The target is a YlxR domain-containing protein from Gleimia, possibly a single domain of it: MANPVMRQCVGCHKVTDRTELVRCAYNAETDAIEVGLSHQLPGRGVWVHADPKCLQKGIRSRGFTRTLKLMDLSKTSACTVEAMQKLAADVLQYARCVLQQS

The starting design is a minibinder of 94 residues: HHQQQEEEEEEEEEEEEEAPAMAYRDSDGKYWVLFHSAAAAAALGMDHLDYIEVAPEAEAEFDRYAREGYELNVTWRRRNGKWIVIGMRVLPPQ

The two are predicted to dock like this:
Amino acid sequence: MANPVMRQCVGCHKVTDRTELVRCAYNAETDAIEVGLSHQLPGRGVWVHADPKCLQKGIRSRGFTRTLKLMDLSKTSACTVEAMQKLAADVLQYARCVLQQS
Amino acid sequence: HHQQQEEEEEEEEEEEEEAPAMAYRDSDGKYWVLFHSAAAAAALGMDHLDYIEVAPEAEAEFDRYAREGYELNVTWRRRNGKWIVIGMRVLPPQ
Repeated sequence: MANPVMRQCVGCHKVTDRTELVRCAYNAETDAIEVGLSHQLPGRGVWVHADPKCLQKGIRSRGFTRTLKLMDLSKTSACTVEAMQKLAADVLQYARCVLQQS
Repeated sequence: HHQQQEEEEEEEEEEEEEAPAMAYRDSDGKYWVLFHSAAAAAALGMDHLDYIEVAPEAEAEFDRYAREGYELNVTWRRRNGKWIVIGMRVLPPQ
């Protein structure tokens, strides 16, 4: 039995196996929060269920911004309402292509 | 007394709109759409990703398409101040 790696969902705050979650991280080159594994997008990550409810909760609570320590970057475009809605779309599309393997 | 009574009795036939969207279902079984664009969402007074109501007769088809991941042209009817999904058709891939 392999021991699961556990992460907390930024939306519902449940601690779950990270294979059930999507990792997001800030990419300074694009000034955006993007979906990406640690080796593709290194640095601090935030994890979320690919679930609209969790995404909306994480966005409304500013959980992505806080976890990624972007609160001090008042001029970044990564945390606008539009950018966060796009991130939610990207998470859901990623999950359809990658996590939906059953 | 020749008072004209202008009575506009709507049969609850409301405004209808169509917009491209993807269908999703959350972990509580509630329905969501991801509109093709933020502009399409704004035309319905909604966010790009938003919670929606689905008419009972459309639920089974909506749920199937949400599971299978089709891009849809979703048909909305406005009722009691909110938009309700009443139908959809699968959009062809390019």

The site has two parts. Target D51, in a loop, leads into a helix carrying P52, K53 and Q56, while a second helical stretch presents Q85, A89, L92 and R96. Nonpolar surface thus lies among charged and polar groups, and the binder covers it mainly with three strands and their loops. All structures and binding outcomes here are computed, not measured. Each variant is made from the best design so far, called the template.

The first variant is D28E+L34F. Binder D28, in a loop, lies against target K53 and forms a salt bridge with it, while L34, on strand 2, touches target A89. If these swaps are made, the binder is predicted to bind worse. The variant cannot be placed reliably on the target, so its contacts are unknown. The longer acid may misalign the salt bridge, or the ring may crowd the helix.

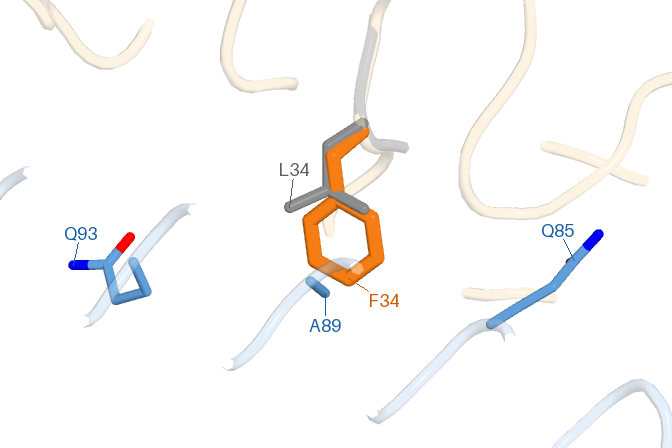
L34F is shown near target Q85, A89 and Q93, with the old side chain in gray, the new one in orange and target residues in blue. The close-ups each come from a single predicted structure, whose polar contacts are dashed; the text goes by what most predictions agree on, which may be fewer bonds.

L49H+D50Y alters strand 3. Binder L49 touches target P52 and L92 and has a backbone hydrogen bond to Q85; its neighbor D50 has no consistent partner. Computed against the template, the outcome is strongly negative for binding. No dependable arrangement of the complex emerges. A likely cause is the polar imidazole, which is poorly suited to a place between two nonpolar side chains, although the tyrosine may contribute.

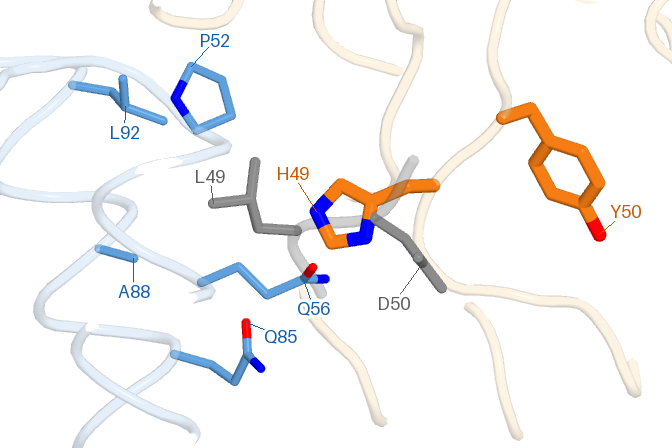
L49H+D50Y is overlaid on the template's pose near target P52, Q56, Q85 and L92.

D47N+L49E changes the same leucine along with binder D47, a loop residue that only grazes target Q85. The change is predicted to hurt binding greatly, and the binder's position becomes uncertain. Burying a carboxylate against proline and leucine would strip away its water without supplying a countercharge, which makes L49E the stronger suspect.

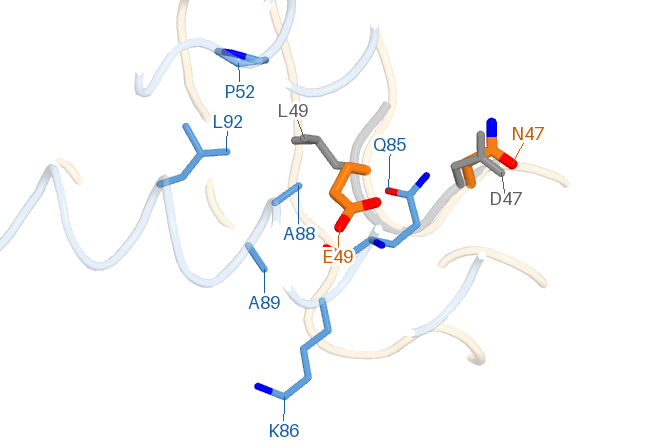
D47N+L49E is laid onto the template's pose beside target P52, Q85, K86 and L92.

D28L+D47A replaces two loop acids of the binder, one paired with target K53 and the other brushing target Q85. For this pair, predicted binding goes down sharply. The new contacts are unresolved, but leucine cannot form a salt bridge, so leaving the target lysine without its partner is a plausible cost.

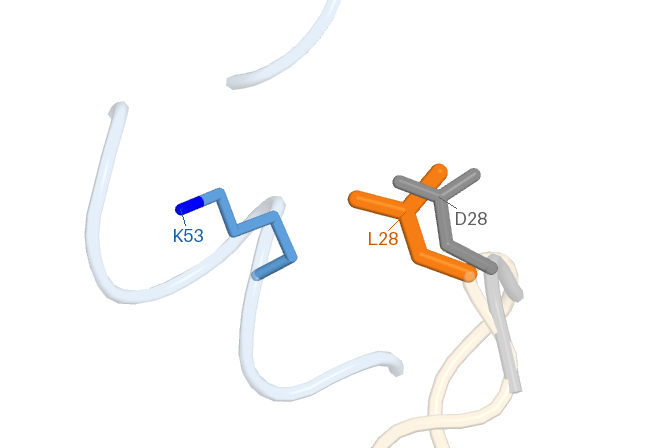
D28L is shown beside target K53.

Y24E+W32Y exchanges two aromatic residues. Binder Y24, on strand 1, rests on target P52, L92 and R96, and binder W32, on strand 2, covers target P52, K53 and Q56. Versus the template, the variant is expected to bind far worse. It settles into no clear binding mode. Both swaps reduce the ring surface available around the target proline, which probably weakens the packing there.

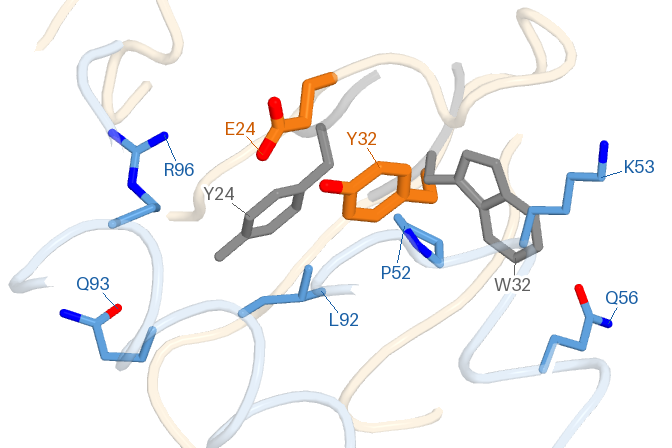
Y24E+W32Y is shown among target P52, K53, Q56, L92 and R96.

D26V is a single swap on strand 1, where the binder's aspartate touches target K53 and sits close to the like charge of target D51. If it is made, modelled binding becomes far worse, and no trustworthy complex remains. Removing a repulsion sounds helpful, but the aspartate may gain more from the nearby lysine than it loses to the acid, or it may help shape the loop that follows.

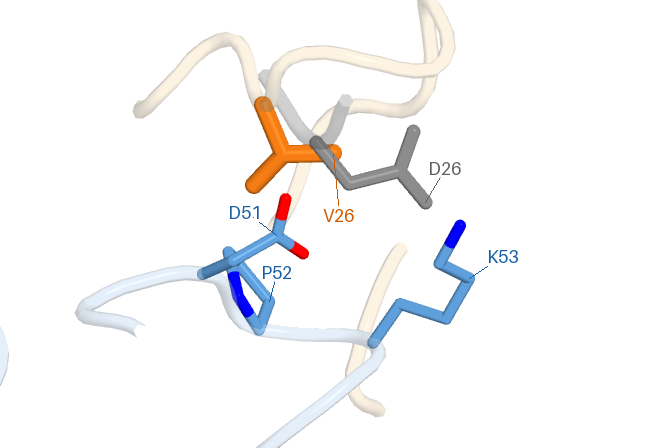
D26V is superimposed on the template's pose near target D51, P52 and K53.

D50P changes only the strand 3 aspartate, which has no lasting contact with the target in the template. The computed outcome is negative for binding. The variant's placement is doubtful, and no lost contact explains the result. Proline lacks a backbone NH and restricts the chain's angles, so it may distort the strand next to binder L49.

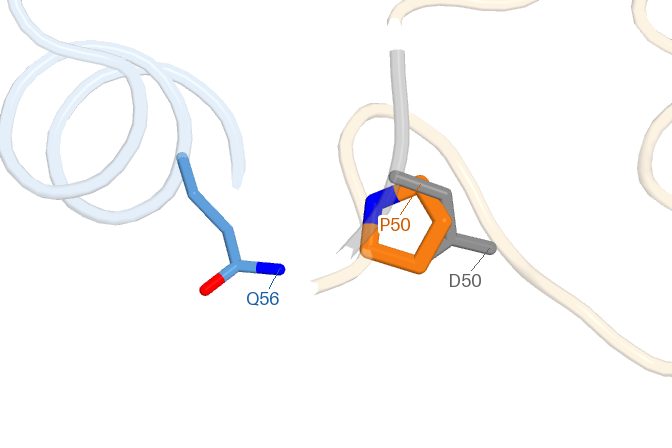
D50P is shown near target Q56.

Y24W+L49I+Y70F makes three chemically conservative swaps. Binder Y24 and L49 both touch target P52 and L92, while binder Y70, in a loop, just reaches target R96. The change is predicted to hurt binding, with no well-defined interface to inspect. Shape may matter here as well as hydrophobicity, since tryptophan is larger than tyrosine and isoleucine branches closer to the backbone than leucine does.

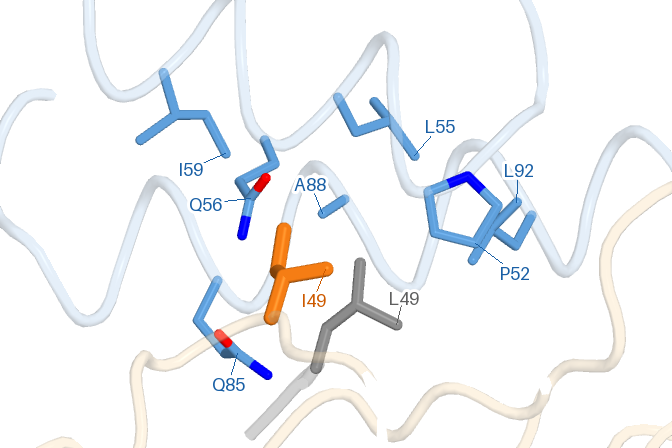
L49I is shown among target P52, L55, Q56, Q85 and L92.

In D28Q+L34E+H48Y, the binder residues replaced are the partners of target K53, A89 and Q85, respectively, with H48 lying in the loop before strand 3. Here predicted binding goes down steeply. The contacts cannot be assigned. Glutamine gives up the salt bridge, glutamate brings a charge to a nonpolar spot and tyrosine adds bulk, so any of the three could be responsible.

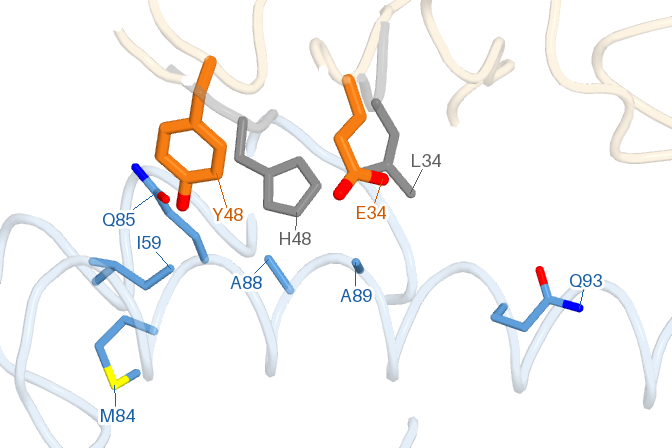
L34E+H48Y is shown near target M84, Q85, A88 and A89.

A23M+D47E+L49K involves binder A23 on strand 1, which has a backbone hydrogen bond to target R96, together with D47 at the edge of target Q85 and L49 against target P52 and L92. Versus the template, it is predicted to bind far worse. No convincing pose results. Lysine at binder position 49 accompanies a loss just as glutamate does, suggesting that this patch disfavors either charge. The starting design is still the template.

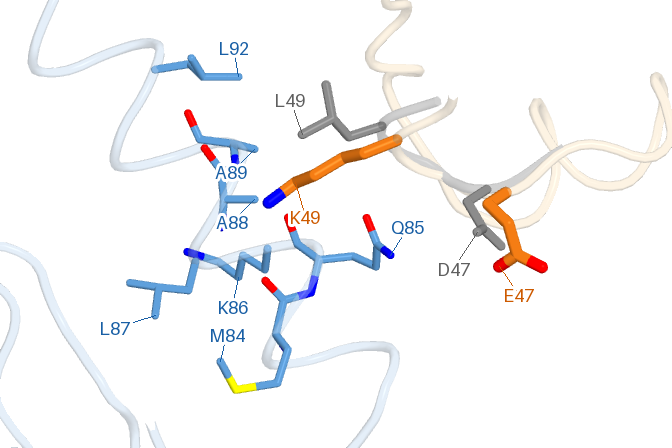
D47E+L49K is placed on the template's pose beside target Q85, K86, A88 and L92.

H48V replaces only the binder's loop histidine, which leans on target Q85. If this swap is made, the binder is predicted to bind far better, and the variant becomes the template. V48 keeps the contact with target Q85 and also reaches V81. Binder L34 gains target Q85 and A88, and binder F35 gains a backbone hydrogen bond to Q85.

Some packing is lost: binder M22 leaves target R96, binder D28 no longer presses against target K53, and binder L49 leaves target L92. That leucine now lies against target P52, L55 and Q56. The compact, nonpolar valine probably suits the target valine and lets strand 2 settle closer to the helix, so that one side chain adjusts the fit across the site.

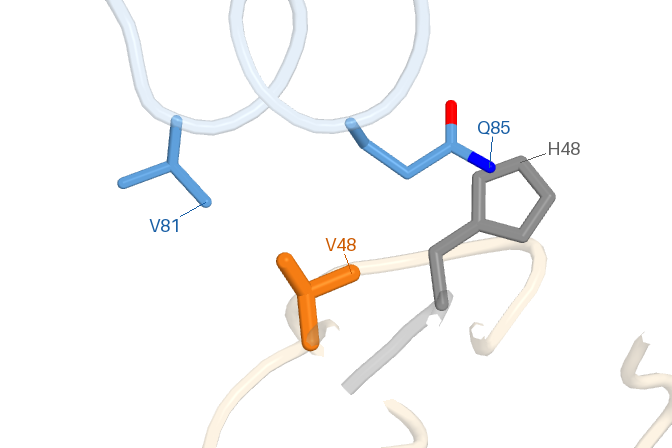
H48V is shown beside target V81 and Q85.

L34F+L49K+R67M is built on the template carrying V48. Binder L34 touches target Q85, A88 and A89; binder L49 touches target P52, L55 and Q56; and binder R67, on helix 2, skims target R96. The computed outcome is strongly negative for binding, and the geometry is left undetermined. L34F and L49K have each appeared in another losing variant, consistent with crowding at the target alanines and a charge in nonpolar surroundings, though neither is tested alone.

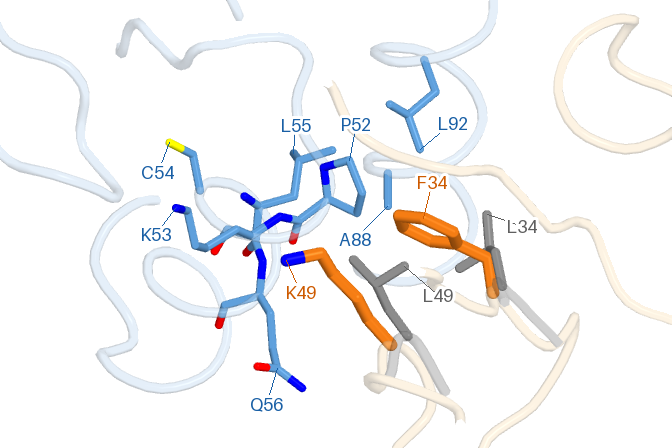
L34F+L49K is overlaid on the template's pose near target P52, L55, Q56 and A88.

D26E+L34A+E68R changes the same strand 2 leucine, along with binder D26, now against target P52 and still near D51, and binder E68, a helix 2 residue with no regular target contact. The change is predicted to hurt binding severely. No reliable contacts can be read. Alanine is probably too short to fill the space over target A88 and A89, and the longer acid may also sit badly near target D51.

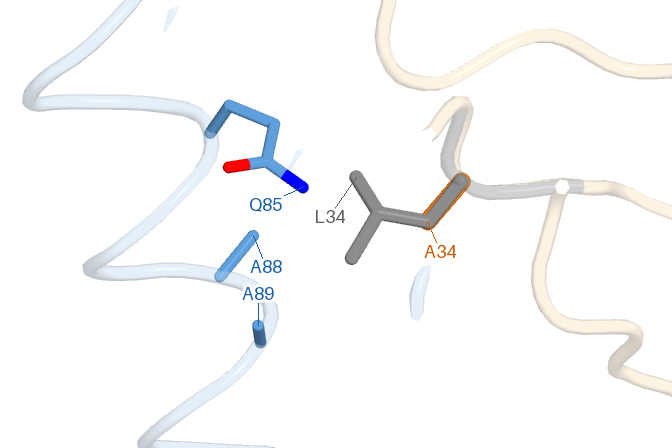
L34A is laid onto the template's pose by target Q85, A88 and A89.

M22R+H36S replaces binder M22 on strand 1, which has no stable target partner in this template, and H36, a loop residue in glancing contact with target Q85. With this pair, predicted binding goes up, and both swaps are carried forward. R22 likewise has no steady partner, and S36 still only grazes target Q85, so the contacts do not explain the gain. The smaller serine may ease the loop's approach, or arginine may suit an exposed position better than methionine.

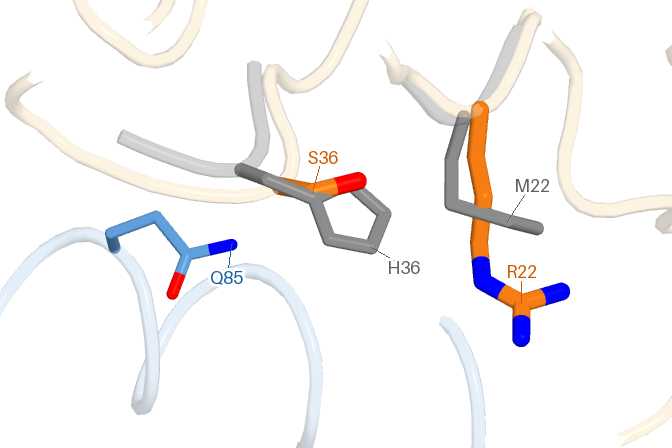
M22R+H36S is shown with target Q85.

Y24D+L34A+V48I alters three packing residues of the binder: Y24 on target L92, L34 on target A88 and A89, and V48 on target V81 and Q85. Versus the template, the variant is expected to bind far worse. Its position on the target is unclear. Losing the ring and shortening the leucine probably remove much of the nonpolar cover from this helix, and the effect of isoleucine cannot be separated from theirs.

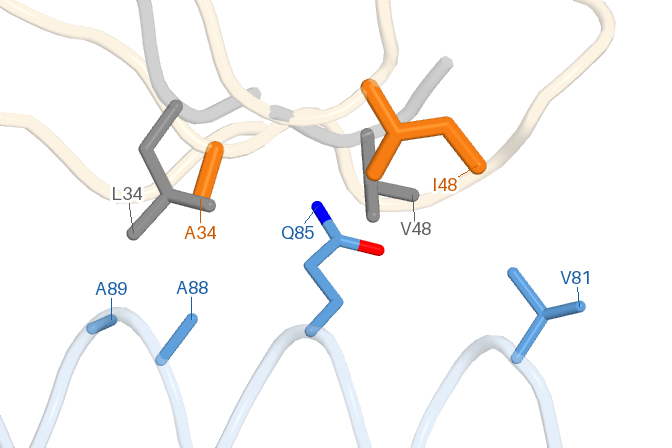
L34A+V48I is shown near target V81, Q85, A88 and A89.

In D50S+Y70R+E71D, binder D50 by now forms a hydrogen bond to target Q56, whereas binder Y70 in its loop and E71 on strand 4 make no persistent target contact. Computed against the template, the outcome is positive for binding, and all three swaps are kept. S50 only brushes target Q56, and R70 and D71 find no regular partners, so the contacts again leave the gain unexplained. The swaps make a very acidic binder less negative, which may help near target K53, R60 and R96.

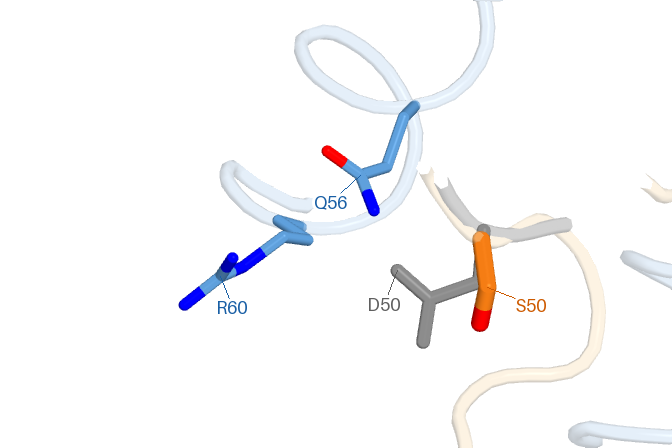
D50S is shown near target Q56 and R60.

The best design overall carries M22R+H36S+H48V+D50S+Y70R+E71D and is predicted to bind far better than the start: HHQQQEEEEEEEEEEEEEAPARAYRDSDGKYWVLFSSAAAAAALGMDVLSYIEVAPEAEAEFDRYAREGRDLNVTWRRRNGKWIVIGMRVLPPQ

Its interface is modelled with confidence. In this complex, binder R22 forms a hydrogen bond to target Q93 and binder S36 a backbone hydrogen bond to target Q85, although neither is evident when those swaps first enter. Binder A38, on helix 1, rests against target V81 and E82.

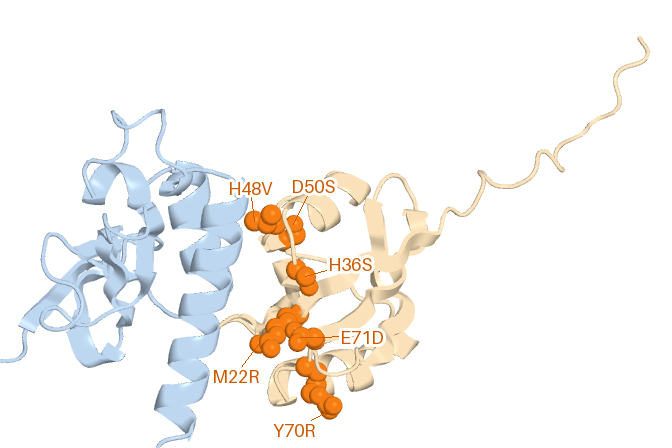
The final complex is shown with the target in pale blue, the binder in pale orange and the side chains that differ from the start as orange spheres.

For this target, the predictions favor a closely fitted nonpolar center. Binder Y24 lays an aromatic ring on target L92, and binder W32 lays another on target P52, K53 and Q56. Leucine suits binder position 34, over target A88 and A89, and position 49, against target P52, L55 and Q56. The clearest single preference is for a compact valine over histidine at binder position 48, beside target Q85.

Around that center, the favored design is polar. It keeps aspartate at binder position 26, hydrogen bonds from binder S27 to target D51 and K53, and the salt bridge from binder D28 to that lysine. Backbone hydrogen bonds tie binder F35 and S36 to target Q85, and binder A66 and R67 to target R96. Single swaps argue against valine at binder position 26 and proline at 50. Combined swaps argue, less directly, against charge at 24, 34 or 49, a larger or smaller side chain at 34, and replacement of the aspartate at 28.